The starting design is an antibody Fv, modeled against the copper chaperone CopZ from Rubrobacteraceae. It sits across the target's cysteine-bearing loop, the helix that follows, and a neighboring helix end and loop.

Target: MTKTTVLNVQGMTCGHCEMSVQEALDELDGVQGAKADRATGNVEVTYEEDKVSNDEFREAIEEVGYTVGS

Starting design: VH: EVQLQQSGAELVRPGALVKLSCKASGFTFTDSFMHWVKQRPEQGLEWIGRINLEVGVAIYDPKFQGKASITADTSSNTAYLQLSSLTSEDTAVYYCAREAYGGDDAWIDYWGQGTSVTVSS VL: DIQMTQSPASLSVSVGETVTITCRASENISSWLAWYQQKQGKSPQLLVYAASKLADGVPSRFSGSGSGTQYSLKINSLQSEDFGNYYCQHNYPTKPLTFGGGTKLEIK

The two are predicted to dock like this:
């Protein structure tokens, strides 16, 4: 049930950006953790597959001012 | 040296639209966020929103959704604030302000000189 | 949204006195708080960031403190150039920025 995925997130220029993305994802029900790395743009999300989806990850990230690459 | 040069004062009629500019120099424009802040004499500072200058995405305080539009032109290092359907409530000084970039800290550390907008019938 | 309640709204003091301005957040902001000074007719200027760190060029008579929901700006040995308005502001990740209502610092 627990899965890990890596999203490509654009627009993270600072540590505050990383924390904003991580916190936006951590607030979603079913997300156990997120680790953002602005140098690569990679955001690793650990989540419960039956509680939350990639669409919800994208929406949360975009609401705080970043974009998710395809 | 960081500079934010804002456009000149505006005198406009109710119902009109105005677009304010903020030209930046002295830093890497696309590594930053640009904030816009409204100040009326008796109401202090109100955050309007910000634009992520790397990706061009803006977010807003809910009070300004539908009123304000924040854009940027990276070829000219200029950010813009557009205000629509102007009323007397929009009479204020508007500041652009840079969020510092680099490292782990991200704080508004430089402000433009402000642009006065007067909405008068 | 996180509400910032700043007090006092105004304060009349003499040069040389010590002043404390407070800012209360409606939610824990984990030291994501800044203080700005705005003199009449001028743009705001950053004084303190991360609750307690002085911005470059700010005199050491200014200090910030606090955590959680309660924060303070202290000015020791007030100077004539310190009169003006002071604002707190949070930038807690994921929340719209908000400013305190301001404190007008006047010469007695």
């Amino acid at each position: 049930m627990t899965k890990t995925t890596v999203l490509n997130v654009q627009g993270m220029t600072c540590g505050h950006c990383e924390m904003s993305v991580q916190e936006a994802l951590d607030e979603l029900d079913g997300v156990q953790g997120a680790k953002a790395d602005r140098a690569t743009g990679n955001v690793e999300v650990t989540y419960e597959e039956d509680k939350v989806s990639n669409d919800e990850f994208r929406e949360a990230i975009e609401e705080v001012g970043y974009t998710v690459g395809s | 040296e960081v500079q934010l040069q804002q456009s000149g004062a505006e005198l406009v009629r109710p119902g009109a639209l105005v677009k304010l500019s903020c030209k930046a120099s002295g830093f890497t424009f696309t590594d930053s966020f640009m904030h816009w802040v409204k100040q009326r004499p008796e109401q202090g500072l109100e955050w309007i929103g910000r634009i992520n200058l790397e990706v061009g995405v803006a977010i807003y305080d809910p009070k300004f959704q539908g009123k304000a539009s924040i854009t940027a032109d990276t070829s000219s290092n200029t950010a813009y604030l557009q205000l629509s359907s102007l009323t007397s409530e929009d009479t204020a000084v508007y500041y652009c302000a840079r969020e510092a970039y680099g490292g782990d800290d991200a704080w508004i550390d430089y402000w433009g000189q402000g642009t006065s907008v007067t909405v008068s019938s | 949204d996180i509400q910032m309640t700043q007090s006092p709204a105004s304060l009349s003091v003499s040069v040389g006195e010590t002043v404390t301005i407070t800012c209360r957040a409606s939610e824990n902001i984990s030291s994501w708080l800044a203080w700005y000074q705005q003199k009449q007719g001028k743009s705001p200027q950053l004084l303190v960031y991360a609750a307690s760190k002085l911005a470059d060029g700010v005199p050491s008579r200014f200090s910030g403190s606090g955590s959680g929901t309660q924060y303070s700006l202290k000015i020791n040995s007030l100077q004539s150039e310190d009169f003006g308005n002071y604002y707190c502001q949070h930038n807690y990740p994921t929340k719209p920025l908000t400013f305190g209502g301001g404190t007008k610092l006047e010469i007695k």

Numbering is sequential along each chain, rather than by an antibody scheme. VH CDR-H2 covers target Q10, G11, V64 and G65, with VH R50 and N52 hydrogen bonding to the target backbone. VH F33 rests on target C17 and Y66, while CDR-H3 reaches target G15 and H16. VL lies along the helix from target H16 to A24. All structures here are computed, and every binding outcome is a prediction drawn from them rather than a measurement.

The first candidate combines VH E54S and I59P in CDR-H2, where E54 lies against target G11 and T13, and I59 against target V64. It is expected to be a stronger binder and becomes the running best. S54 only grazes G11, P59 settles on target G65, and VH Y101 and VL T94 gain contact with target C14 and E27, respectively, though a few contacts elsewhere lapse. Proline may stiffen the loop, and serine removes a negative charge near an acidic target, but their effects cannot be separated.

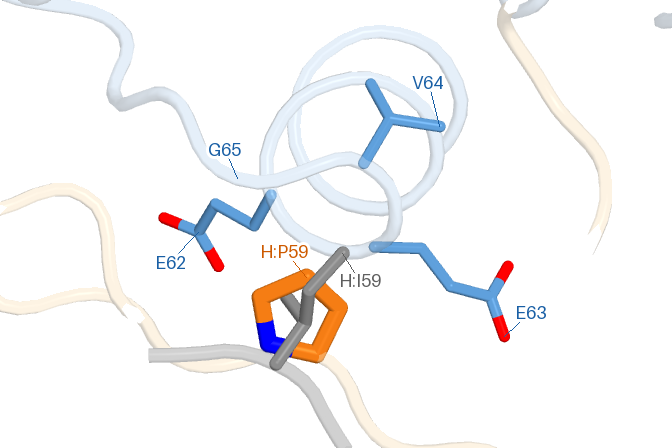
VH I59P near target E62 to G65, with the old side chain gray, the new one orange and target residues blue. Each close-up shows one of several predicted models, with close polar atoms joined by dashes; the text follows the consensus of the predictions, so the two can differ.

Next come VH V55T and V57K with VL P93Y and T94I. VH V55 contacts target Q10, G11 and T67, and V57 target G65; VL P93 meets target S20, and T94 hydrogen bonds to target E27. This candidate is much less likely to bind, by the model, and has no reliable placement. Isoleucine cannot make the threonine's hydrogen bond, one of several possible causes.

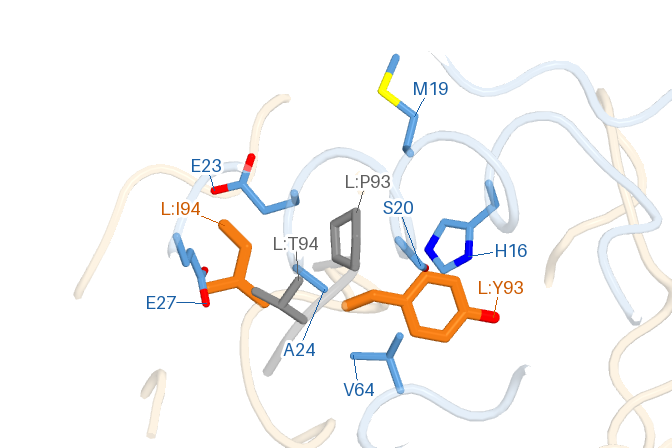
VL T94I and P93Y, overlaid on the earlier pose, near target S20, E23 and E27.

VH D31E, N52W and Y101F are tried with VL Y92P. VH N52 bonds to the backbone of target G11 and G65, and Y101 contacts target C14, while VH D31 and VL Y92 skim target T13 and E23, respectively. The set is expected to hurt badly. Its pose is uncertain, perhaps because tryptophan is too bulky to fit where the small amide bridges the target's loops.

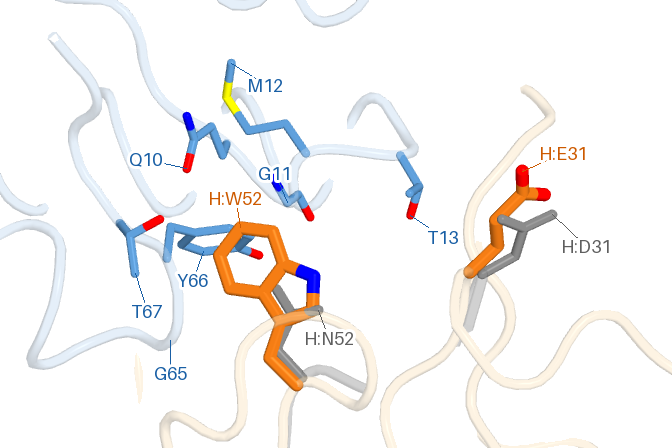
VH N52W and D31E, overlaid on the earlier pose, near target G11, T13 and G65.

VH V55Y alone replaces the valine nestled against target Q10, G11 and T67. A far weaker binder is expected. The model finds no dependable pose, which suggests that this spot suits a compact side chain and cannot accommodate a tyrosine ring.

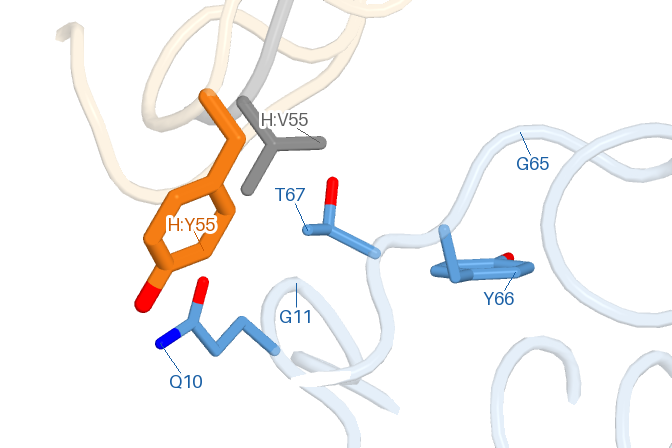
VH V55Y beside target Q10, G11 and T67.

VH N52D and A106D alter the asparagine bonded to target G11 and G65 and the alanine against target H16. By the model, binding becomes much less likely, with no settled placement. Aspartate cannot donate a hydrogen bond as asparagine does, and either new charge could be costly to bury.

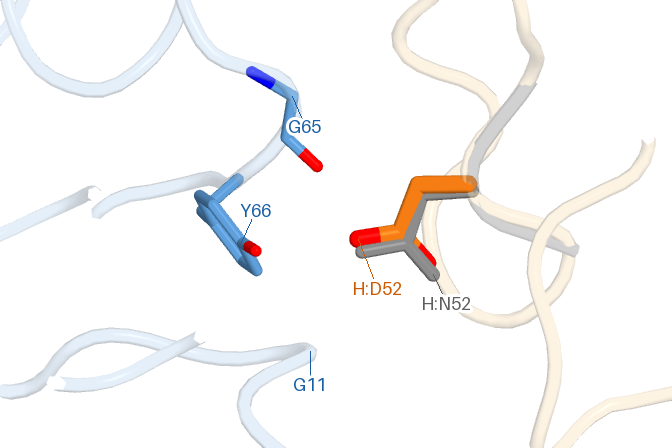
VH N52D, overlaid on the earlier pose, near target G11, G65 and Y66.

Another candidate joins VH F33Y, V55A and Y101I with VL P93A. The original residues contact target Y66, the patch around Q10, C14 and S20, respectively. It is expected to be a much weaker binder, and its pose is unresolved. Trimming several side chains may loosen the fit, although no single substitution can be blamed.

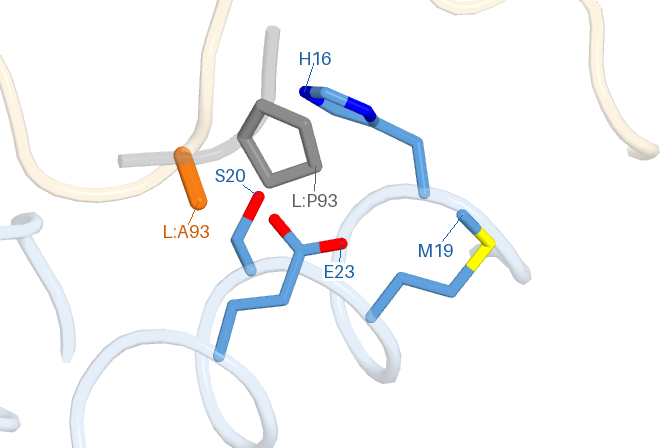
VL P93A near target H16, M19, S20 and E23.

VH Y101D arrives with VL N91L, Y92R and K95P. VH Y101 lies on target C14, the VL N91 backbone bonds to target H16, and VL Y92 and K95 brush target E23 and E27, respectively. Together they are expected to help, and all four enter the running best. R92 forms salt bridges with E23 and E27, and P95 rests on target E63, while D101 and L91 hold no lasting contact. The VH D31 backbone also gains a hydrogen bond to target T13. Pairing arginine with the acidic helix face is a plausible reason for the gain, though it is not tested alone.

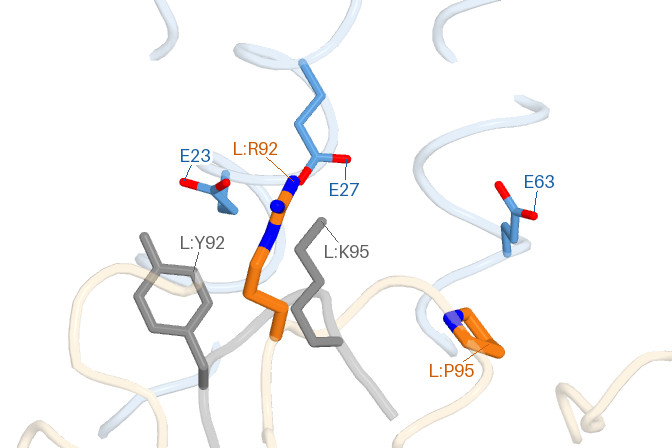
VL Y92R and K95P beside target E23, E27 and E63.

VH F33L swaps out the CDR-H1 ring that now covers target G65 and Y66. This is expected to hurt severely. Leucine scarcely reaches Y66 and loses G65, so hydrophobicity alone seems insufficient without the ring's breadth and shape.

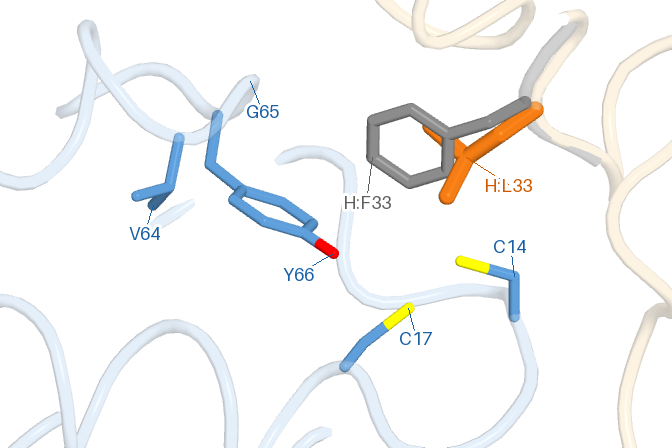
VH F33L near target C17, G65 and Y66.

VH T30A, D31Y, F33Y and V57R are then combined. T30 grazes target T13 and the D31 backbone bonds to it, while F33 covers target G65 and Y66 and V57 meets G65. The candidate is far less likely to bind, by the model. No trustworthy pose emerges, possibly because the larger side chains crowd the target's loops.

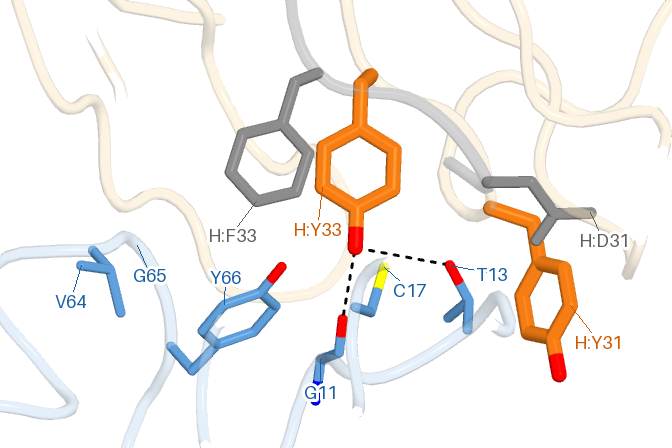
VH F33Y and D31Y near target T13, G65 and Y66.

In VL, W32V and P93V replace the tryptophan on target M19 and the proline on target S20, E23 and V64. The pair is expected to give a weaker binder. Neither valine keeps a stable contact, and VH F33 loses target G65, although VL P95 picks up V64. The loss probably reflects poorer coverage of the helix.

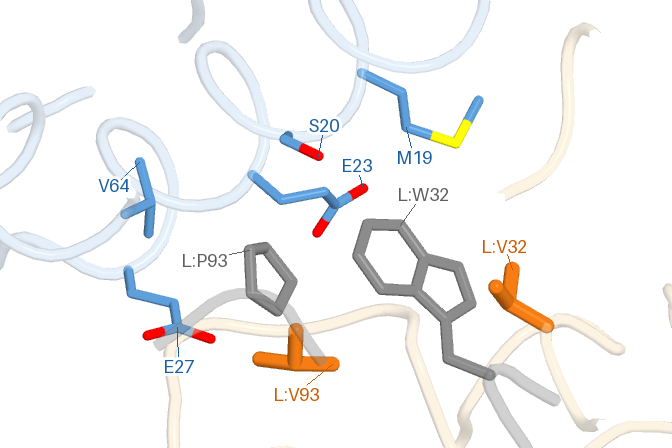
VL P93V and W32V near target M19, S20, E23 and V64.

VH N52F and G103D change the asparagine bridging target G11 and G65 and a CDR-H3 glycine whose backbone bonds to that of target H16. The model rates binding as much less likely and cannot place the Fv with confidence. Phenylalanine gives up the amide's hydrogen bonds, and replacing glycine may restrict the loop's shape.

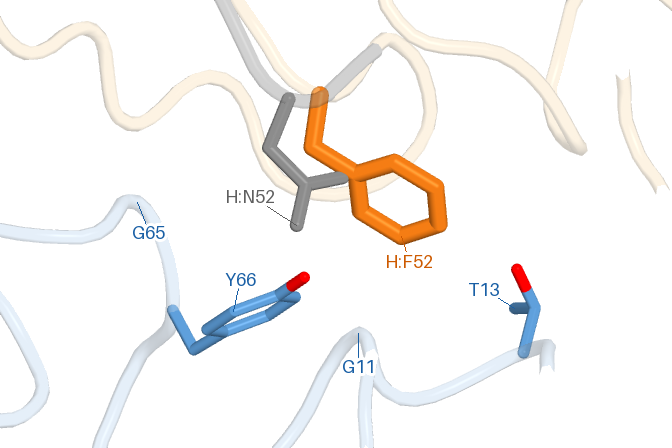
VH N52F near target G11, T13, G65 and Y66.

The next candidate carries VH T30V, R50Q, V57P and E99T. T30 is marginally in touch with target T13, R50 bonds to the target V64 backbone, V57 contacts target G65, and E99 bonds to target H16. A much weaker binder is expected, with no well-defined pose. The shorter replacements for R50 and E99 may fall short of their partners, and proline may distort CDR-H2.

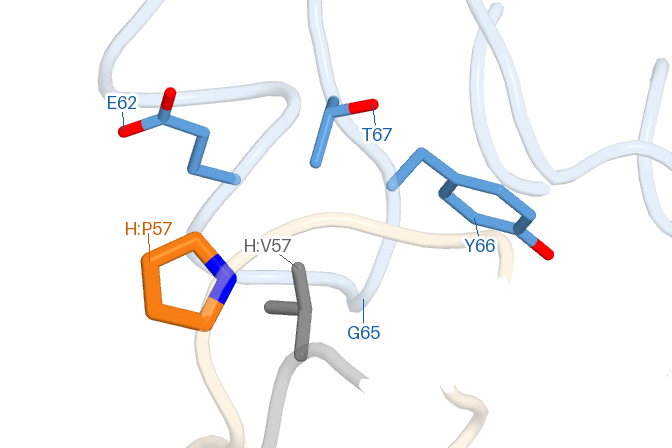
VH V57P, overlaid on the earlier pose, near target G65, Y66 and T67.

VH W107R changes a CDR-H3 residue that has no persistent contact with the target. The candidate is more likely to bind, by the model, and takes over as the running best. Arginine also stays clear of the target, but VH D101 gains a backbone hydrogen bond with target G15. The benefit may be indirect, through loop shape or overall charge.

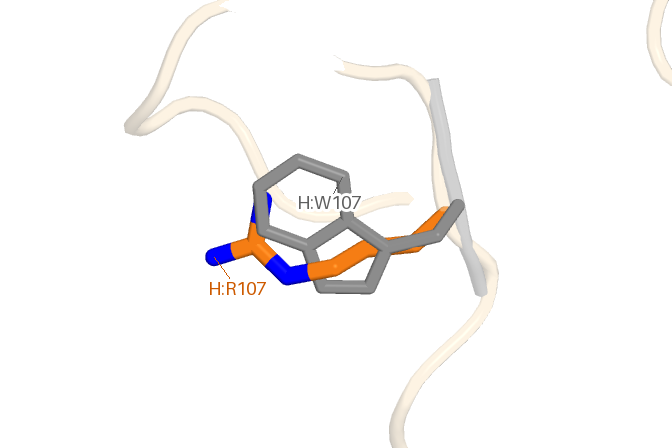
VH W107R, with no target residue close enough to be drawn.

VH D31N and P59E replace the residue whose backbone bonds to target T13 and the proline against target E63, V64 and G65. They are expected to hurt greatly. N31 keeps its bond, and E59 keeps the proline's contacts and adds a bond to the G65 backbone. However, VH D101, VL T94 and VL P95 lose their contacts with target C14, E27 and E63, respectively. Glutamate beside the acidic target E62 and E63 may be repelled enough to outweigh the new bond.

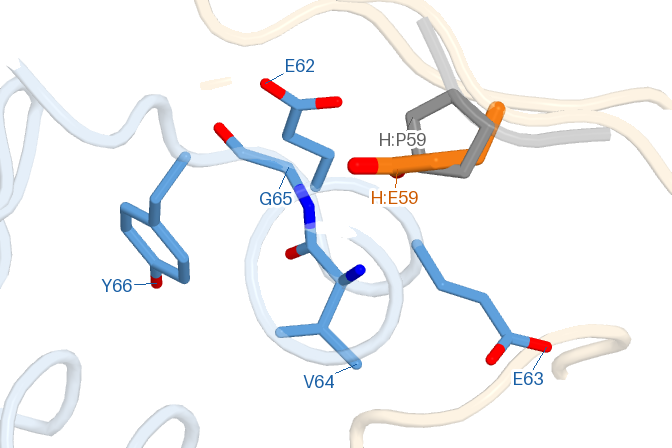
VH P59E near target E62, E63, V64 and G65.

VH F33Y on its own adds a hydroxyl to the ring on target G65 and Y66. The result is expected to be a far weaker binder. Tyrosine hydrogen bonds to Y66 and reaches target C14 and C17, but it leaves G65, and VH D101 loses C14. Taken with the leucine result, this suggests a site closely fitted to phenylalanine, where new contacts do not make up for altered seating.

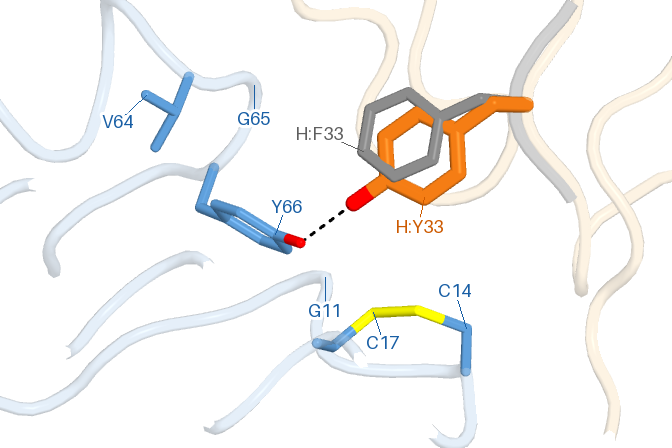
VH F33Y near target C14, C17, G65 and Y66.

VH A100Y enlarges a CDR-H3 alanine that only brushes target H16. Binding is less likely, by the model. The tyrosine makes no consistent target contact, so its bulk may disturb the loop, but the contacts give no clear explanation.

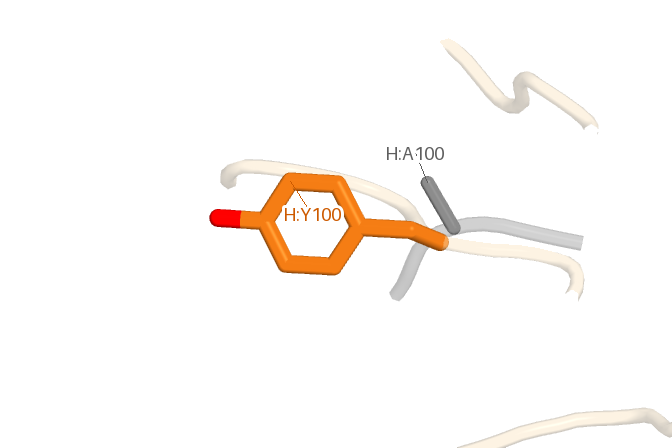
VH A100Y, with no target residue close enough to be drawn.

VH D104T replaces an aspartate on the fringe of target G15 and H16. It is expected to make little difference, and the running best keeps D104. Threonine touches the same residues just as lightly, suggesting that the charge here matters little.

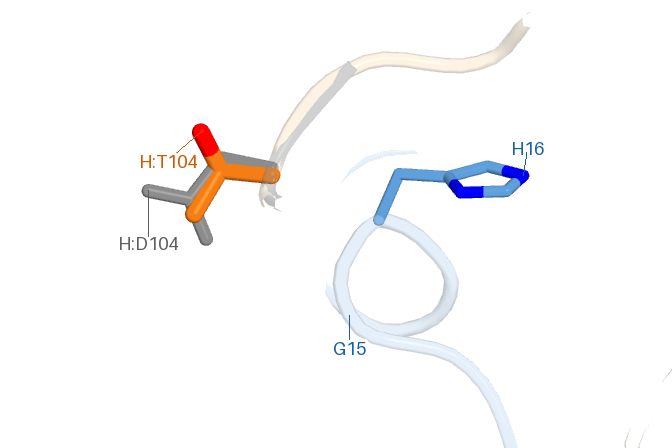
VH D104T near target G15 and H16.

VH F33L, P59T and D104S are combined with VL T94R. VH F33 covers target G65 and Y66, P59 spans target E63 to G65, D104 skims target G15 and H16, and VL T94 bonds to target E27. The combination is expected to hurt heavily and yields no reliable pose. F33L, already damaging alone, could account for this, leaving the other substitutions' effects unknown.

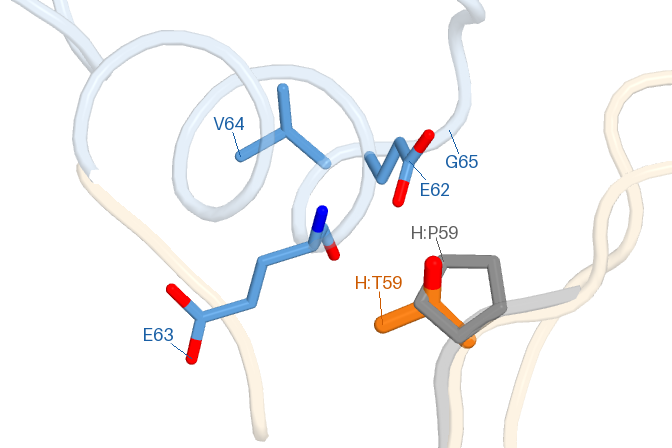
VH P59T, overlaid on the earlier pose, near target E62 to G65.

The best design overall carries VH E54S, I59P, Y101D and W107R with VL N91L, Y92R and K95P. It is expected to be a much stronger binder than the starting design, and its interface is modeled with confidence.

Final design: VH: EVQLQQSGAELVRPGALVKLSCKASGFTFTDSFMHWVKQRPEQGLEWIGRINLSVGVAPYDPKFQGKASITADTSSNTAYLQLSSLTSEDTAVYYCAREADGGDDARIDYWGQGTSVTVSS VL: DIQMTQSPASLSVSVGETVTITCRASENISSWLAWYQQKQGKSPQLLVYAASKLADGVPSRFSGSGSGTQYSLKINSLQSEDFGNYYCQHLRPTPPLTFGGGTKLEIK

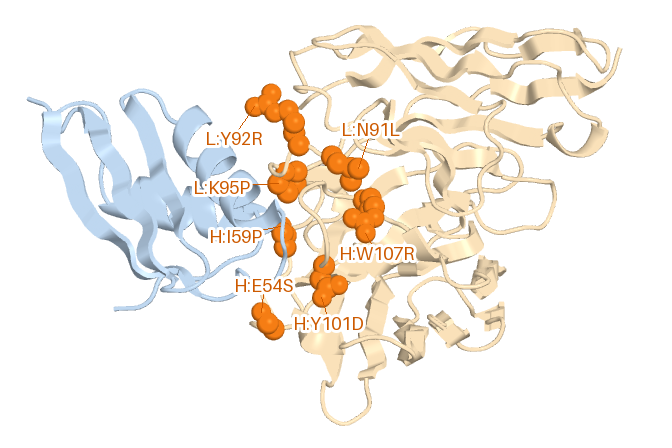
The final complex, with the target pale blue, the binder pale orange and side chains that differ from the start shown as orange spheres.

The predictions favor a close fit over the target's loops. The clearest requirements are phenylalanine at VH 33, on target G65 and Y66, and a compact residue such as valine at VH 55, by target Q10, G11 and T67. VH R50 and N52 supply hydrogen bonds to the target backbone, and VH V57 and P59 cover the stretch around target G65. In CDR-H3, VH E99 and A106 hold target H16, and D101 meets target C14 and G15. Arginine is preferred to tryptophan at VH 107, despite lying outside the interface.

Along the target's helices, the favored arrangement has VL W32 on target M19, compact prolines at VL 93 and 95, and VL R92 and T94 offering positive charge and a hydrogen bond to the acidic face at target E23 and E27. These preferences, like those at VH 50 to 52, 57, 59, 99, 101 and 106, rest on contacts and grouped substitutions, so they are less certain.

The predictions argue against leucine or tyrosine at VH 33 and tyrosine at VH 55 or 100. More tentatively, they disfavor losing the amide at VH 52, placing an acid near target E62 and E63, and giving up VL coverage of the helix.